# Shaping a minibinder for a protein-glutamate methylesterase

The binder covers a patch of helices and loops where nonpolar side chains lie among charged and polar ones. This surface belongs to a protein-glutamate methylesterase/protein-glutamine glutaminase from Actinomycetota, and the sequence shown may be a single domain of it.

Target sequence: MVPKCRGRAAGAVTVLTVDDQDVFRTALRELIAATPGFEQAGEAASGAEAIERAAELEPDVVLLDVRMPGMDGIETARRLNRLARPPLVVLISLDPTAAPTTECGAATFVTKQELSTARLHAIWTAHDGGGRPS

The starting design, a helical minibinder of 84 residues: MSPEERYKLEKLAEAAQGVLLYDRVLEGRPTRAELLSLNEDAFRKAPPSLFRYRDKILRSKDAKEVIENTKEFISALKEIIANN

Predicted structure:
């Protein structure tokens, strides 16, 4: 039996994907499945659902669409940051000008064209390997 | 262009990008039928100015053509969004 390591050594990096478009969530599901060391924690179709599911599932990462009806990704990121165990928030959009200009708690912004298994892994590695500055 | 119209176009472009990501991740190749199925719901919402691009996708002969024609659709959308 392998000893259980503290932190996340026993399991994969868990991802909640948030996008109001079914087809993009389907593509994100396949992206996560193809990324070594990562697994899908769940999905959400809205900011409100994302906050609820993140509180339940405590994912390591949230891939979060910026432009959604009702609560957009920027406001969603702010609220995710207030959770007891805040996830690493990665904002995604087709439009590079949708990147936030003010603090919202997101670690980074990635265009949908840039998404890849390598990019996702690099984002996590930079976060996890760098430690947590206070 | 109204904020609501811009939003709809952006969401349409995002759905189309989802098809491209899906195809890219699954290198070993979604079929023509599978790719068209992913596009169909998103493209129902296309404005009339984009019908020729949507129709070209629907008439594609194989998966490669679906992808090529989806890229043209995205380019047309991006141009509209950028110019309005």
């Amino acid at each position: 039996m392998v000893p259980k390591c503290r932190g996340r050594a026993a399991g994969a990096v868990t991802v909640l994907t948030v996008d109001d478009q079914d087809v993009f969530r389907t593509a994100l599901r396949e992206l996560i499945a193809a990324t070594p060391g990562f697994e899908q924690a769940g999905e959400a179709a809205s900011g409100a659902e994302a906050i609820e599911r993140a509180a339940e599932l405590e994912p390591d990462v949230v891939l979060l669409d910026v432009r959604m009806p009702g609560m957009d990704g920027i406001e969603t990121a702010r609220r995710l940051n207030r959770l007891a165990r805040p996830p690493l928030v990665v904002l995604i959009s087709l439009d590079p000008t949708a990147a936030p200009t003010t603090e919202c708690g997101a670690a980074t912004f990635v265009t949908k064209q840039e998404l890849s298994t390598a990019r996702l892994h690099a984002i996590w590695t930079a976060h996890d390997g760098g430690g947590r500055p206070s | 262009m109204s904020p609501e119209e811009r939003y709809k176009l952006e969401k349409l472009a995002e759905a189309a990008q989802g098809v491209l990501l899906y195809d890219r991740v699954l290198e070993g190749r979604p079929t023509r039928a599978e790719l068209l199925s992913l596009n169909e719901d998103a493209f129902r919402k296309a404005p009339p100015s984009l019908f020729r691009y949507r129709d070209k996708i629907l008439r594609s002969k194989d998966a490669k053509e679906v992808i090529e024609n989806t890229k043209e659709f995205i380019s047309a959308l991006k141009e509209i969004i950028a110019n309005n």

Every complex described here is a computed model, and every outcome is a prediction drawn from such models rather than a measurement. Each trial changes the binder and is compared with the reference, the best design up to that point.

## Trial 1

Problem: What does V25→R, in the binder's first helix, do?

Solution: Predicted affinity falls sharply. V25 rests against target E30 and L31, while the variant cannot be placed reliably. Arginine could in principle pair with E30, but probably suits L31 much less than compact, nonpolar valine does.

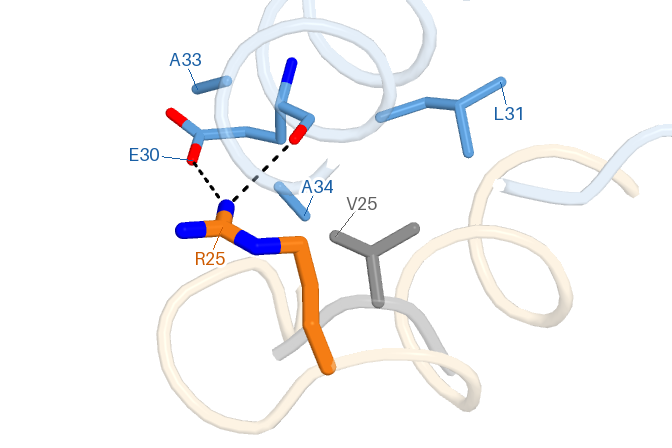
V25→R near target E30 and L31, with the old side chain gray, the new one orange and target residues blue. The close-ups each come from a single predicted structure, whose polar contacts are dashed; the text counts only contacts that most of the models share.

## Trial 2

Problem: How do E14→D and G18→W in the first helix fare with K78→I in the fourth?

Solution: The variant ranks far lower. In the reference, E14 forms a salt bridge with target K112, K78 meets target L94, and G18 grazes target V23, F24 and A27. No trustworthy complex emerges afterward. Tryptophan may not fit where glycine sat, though the other changes could share the blame.

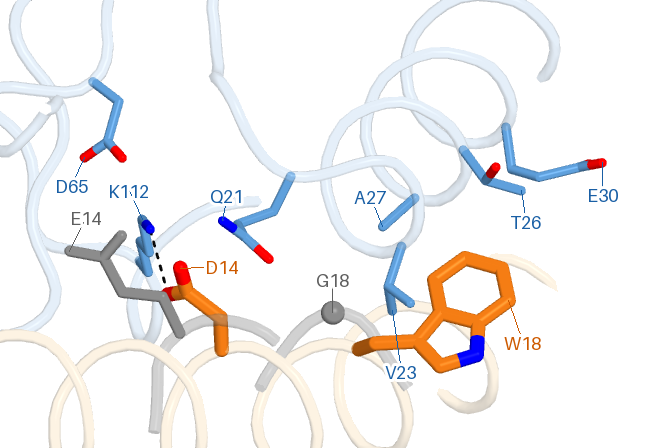
E14→D and G18→W, with target residues including V23, A27, D65 and K112.

## Trial 3

Problem: What follows from L21→F in the first helix?

Solution: Predicted affinity rises, and the variant becomes the reference. Leucine contacts target F24, A27 and L115. Phenylalanine keeps these and reaches L28 and K112, which suggests that it fills this largely nonpolar site more completely. Elsewhere, binder R24 gains a hydrogen bond to the backbone of target K112, while binder Y7 loses its hydrogen bond to D20, and binder E10 no longer lies against R67 or near the like-charged D95.

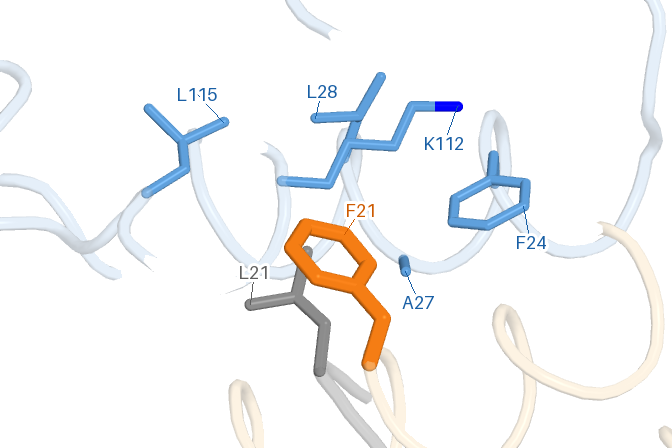
L21→F among target F24, A27, L28, K112 and L115.

## Trial 4

Problem: Does A15→E, in the first helix, move the ranking?

Solution: It stays about level, and the reference keeps alanine. Both side chains only brush target Q21 and V23, so the added charge apparently finds little to interact with.

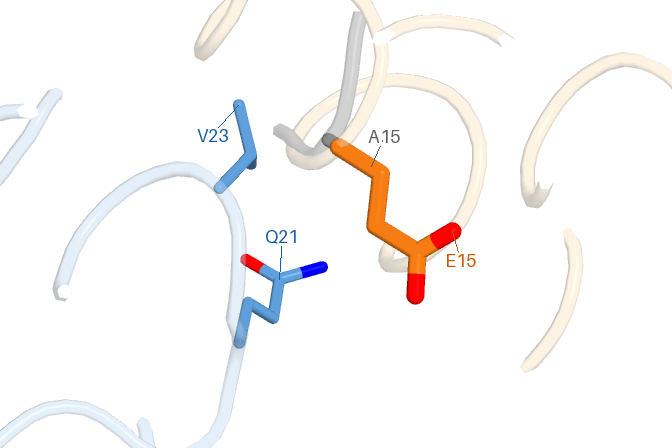
A15→E beside target Q21 and V23.

## Trial 5

Problem: What happens when the first helix takes E10→Y, G18→K and L26→F?

Solution: The design underperforms badly in silico. Beforehand, E10 has no stable partner, G18 skims target V23 and F24, and L26 leans on target E30. The variant's placement is too uncertain to give contacts. As in trial 2, a large residue replaces G18, hinting at crowding without isolating it.

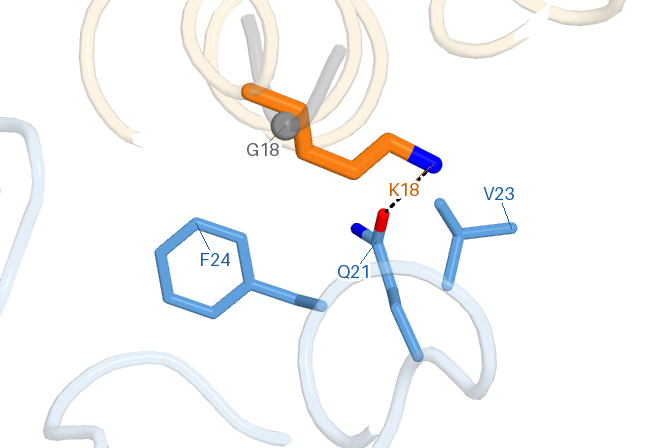
G18→K near target Q21, V23 and F24.

## Trial 6

Problem: Where does a design with E10→Q, E14→L and V25→T, all in the first helix, rank?

Solution: Far lower. In the reference, E14 lies against target L94 and V25 against target L31, while E10 lacks a lasting contact. The variant yields no dependable arrangement. Threonine has valine's shape but adds a hydroxyl that may be unwelcome beside L31, although its effect cannot be separated from the others.

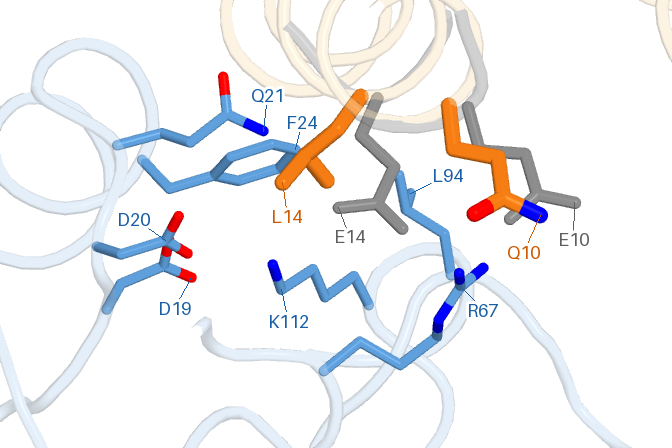
E14→L and E10→Q, overlaid on the reference's pose, with target residues including D20, R67, L94 and K112.

## Trial 7

Problem: What is the effect of L38→M in the second helix?

Solution: Predicted affinity is essentially unchanged, so leucine stays. Methionine keeps the contact with target V23 and extends to T26, showing that an added contact need not improve a design.

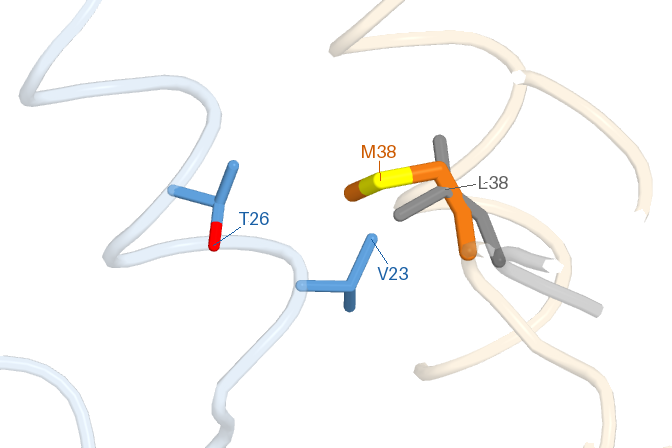
L38→M next to target V23 and T26.

## Trial 8

Problem: How does the first helix take Q17→Y, Y22→F and R24→M together?

Solution: The variant ranks lower. Y17 retains target L94 and adds Q113, and F22 sits against target T26 and A27 as tyrosine did. M24 still touches target Q113 but loses arginine's hydrogen bonds to the backbone of K112, Q113 and L115. That loss is the likeliest cause, though it is not tested alone.

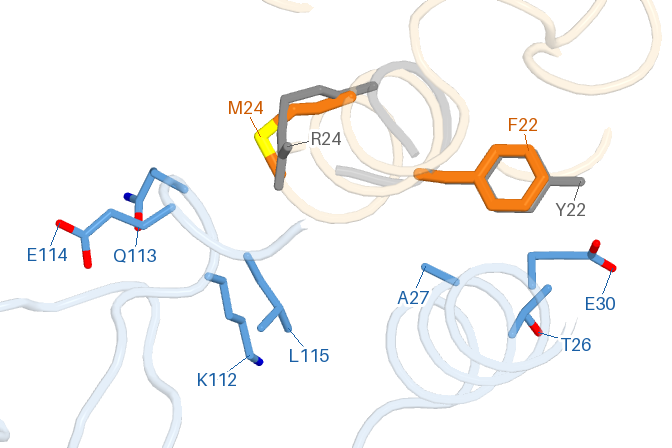
R24→M and Y22→F, with target residues including T26, A27, K112, Q113 and L115.

## Trial 9

Problem: How does V25→N, in the first helix, compare with the reference?

Solution: It underperforms by a wide margin in silico. Asparagine touches target L31 as valine does, while binder F21 loses contact with target L115. These modest shifts hardly explain so large a drop. A polar amide may pay heavily for shedding water beside a leucine.

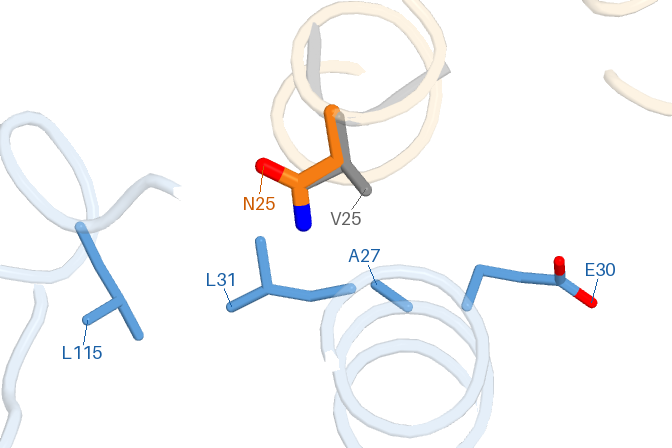
V25→N near target A27, E30, L31 and L115.

## Trial 10

Problem: What comes of K11→Q in the first helix?

Solution: Predicted affinity falls. K11 forms a salt bridge with target D20 and meets Q21 through both packing and a backbone hydrogen bond. Neutral glutamine makes only glancing contact with either, suggesting that this loop favors a positive partner.

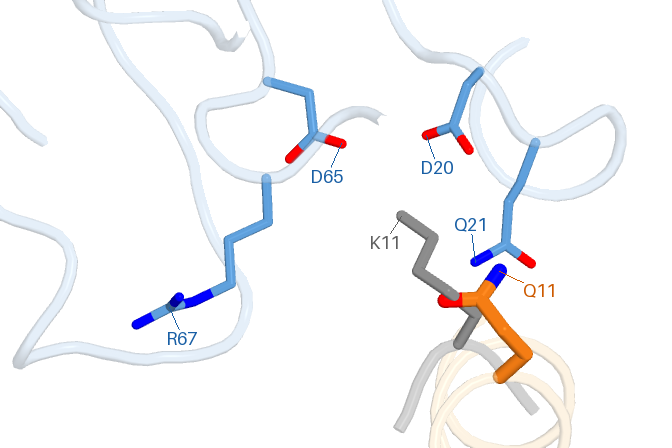
K11→Q with target D20, Q21, D65 and R67.

## Trial 11

Problem: How does L26→R, in the first helix, fare?

Solution: It outperforms the reference in silico and is carried forward. Both residues lie against target E30, but arginine offers an opposite charge, a plausible source of the gain. Binder F21 again loses target L115, so that contact appears dispensable.

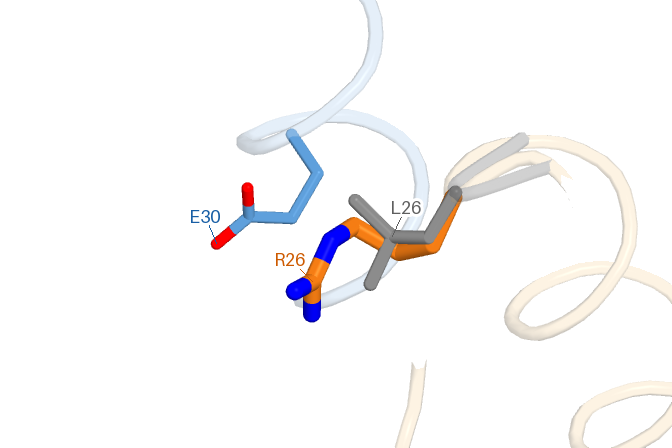
L26→R beside target E30.

## Trial 12

Problem: What results from K11→R and F21→M in the first helix, plus A46→M in a loop?

Solution: The design ranks higher and becomes the reference. R11 keeps the salt bridge to target D20 and the packing against Q21, though not the backbone hydrogen bond. M21 meets target F24, A27, L28 and K112, just as phenylalanine did. Position 46 makes no persistent contact before or after. The contacts do not explain the gain, and no single change can be credited.

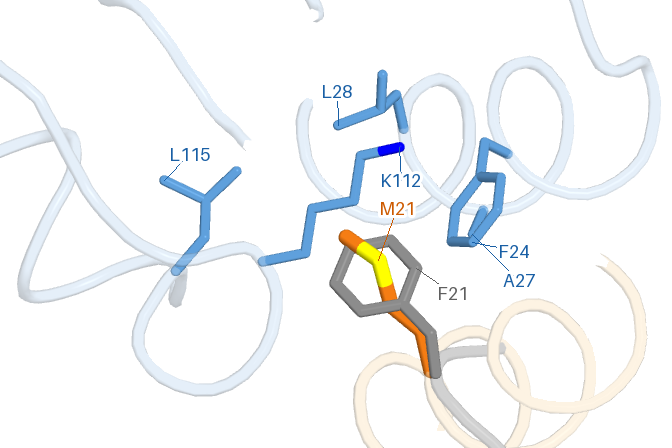
F21→M among target F24, A27, L28, K112 and L115.

## Trial 13

Problem: What do V19→I and R24→N in the first helix do alongside L38→A in the second?

Solution: Predicted affinity falls steeply. In the reference, R24 donates hydrogen bonds to the backbone of target K112 and L115, and target V23 is covered by L38 and lightly touched by V19. The variant has no convincing bound position. Asparagine and alanine may be too short to preserve those interactions.

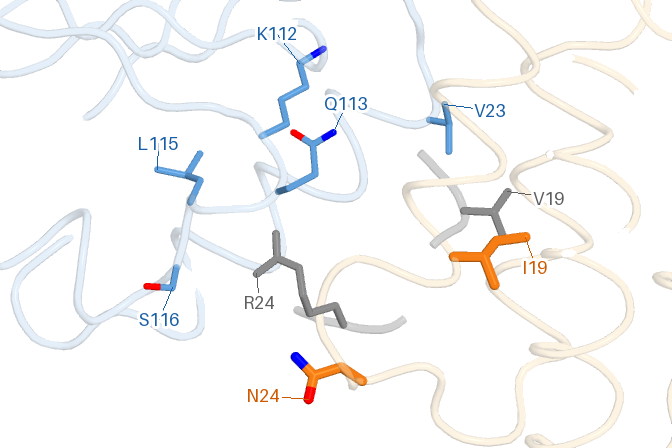
R24→N and V19→I, overlaid on the reference's pose, with target residues including V23, K112 and L115.

## Trial 14

Problem: Where do E14→Q, M21→W and V25→H, all in the first helix, leave the design?

Solution: It ranks much lower. Q14 stays against target L94 but loses the hydrogen bond to Q21. W21 keeps methionine's partners, adds target L115 and bonds to the backbone of K112. H25 trades packing against target E30 and L31 for a bond to the backbone of L115. Binder R11 gains a backbone hydrogen bond to Q21, while binder R24 loses its bonds to K112 and L115. The new bonds seemingly fail to repay what is displaced.

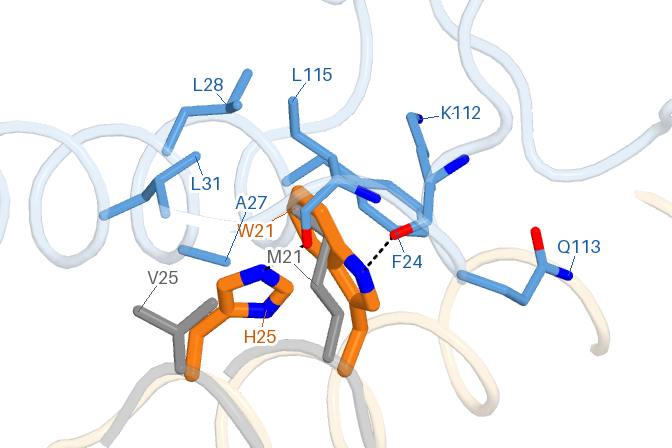
M21→W and V25→H, with target residues including F24, L31, K112 and L115.

## Trial 15

Problem: What does E14→L do on its own in the first helix?

Solution: The variant underperforms in silico. Glutamate hydrogen bonds to target Q21 and rests against L94, whereas leucine only grazes Q21, F24 and L94. It appears to give up a polar interaction without gaining snug packing.

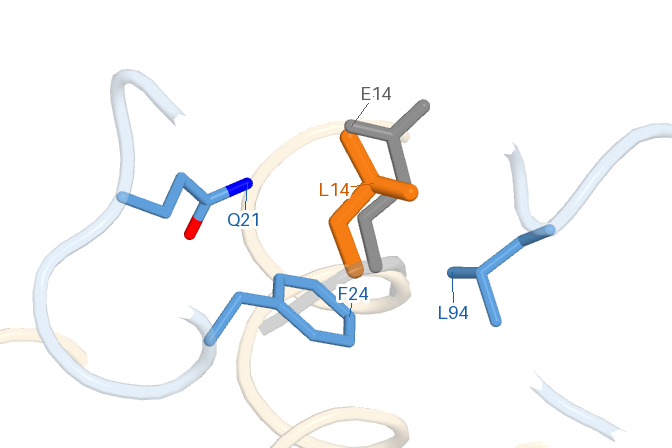
E14→L near target Q21, F24 and L94.

## Trial 16

Problem: How does Q17→L, in the first helix, affect the design?

Solution: Predicted affinity falls a long way. Q17 lies against target L94, and the variant cannot be positioned with confidence. That contact does not explain the result, since leucine would seem a natural partner. The site may need a polar group, which tyrosine retained in trial 8.

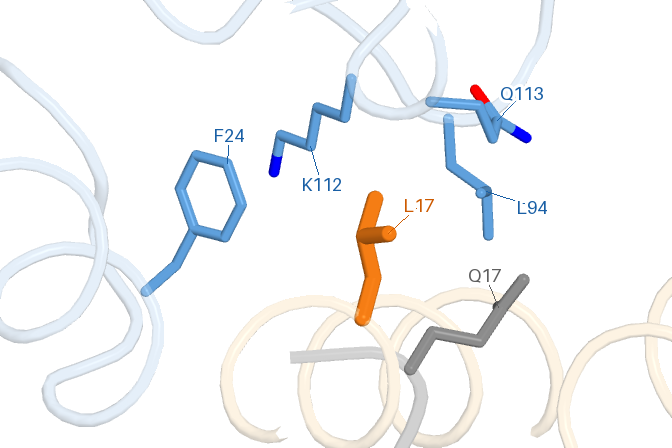
Q17→L with target F24, L94, K112 and Q113.

## The final design

The best design comes from trial 12 and ranks far higher than the start. It carries K11→R, L21→M (by way of phenylalanine), L26→R and A46→M, and its interface is predicted with confidence.

Final sequence: MSPEERYKLERLAEAAQGVLMYDRVREGRPTRAELLSLNEDAFRKMPPSLFRYRDKILRSKDAKEVIENTKEFISALKEIIANN

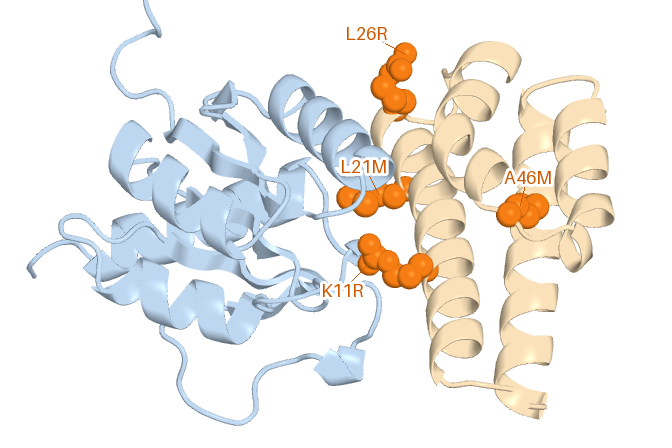
The final complex, with the target pale blue, the binder pale orange and side chains that differ from the start as orange spheres.

## What this target wants

The predictions favor a first helix with a nonpolar center and polar flanks. At binder position 21, methionine or phenylalanine suits the site formed by target F24, A27, L28 and K112. Compact, nonpolar V25 covers target L31, Y22 lies across target T26, A27 and E30, and leucine or methionine at position 38 covers target V23 from the second helix.

Around these, the models favor positive residues facing the target's acids: in the final complex, binder R11 forms a salt bridge with D20 and binder R26 with E30. Binder R24 reaches the target backbone at K112 and L115, and binder E14 bonds to target Q21 while sharing L94 with binder Q17.

The predictions argue against polar or charged residues at binder position 25, removing the charge at 11, and leucine at 14 or 17. Enlarging G18 or replacing R24 also looks risky, although that evidence comes only from combined changes.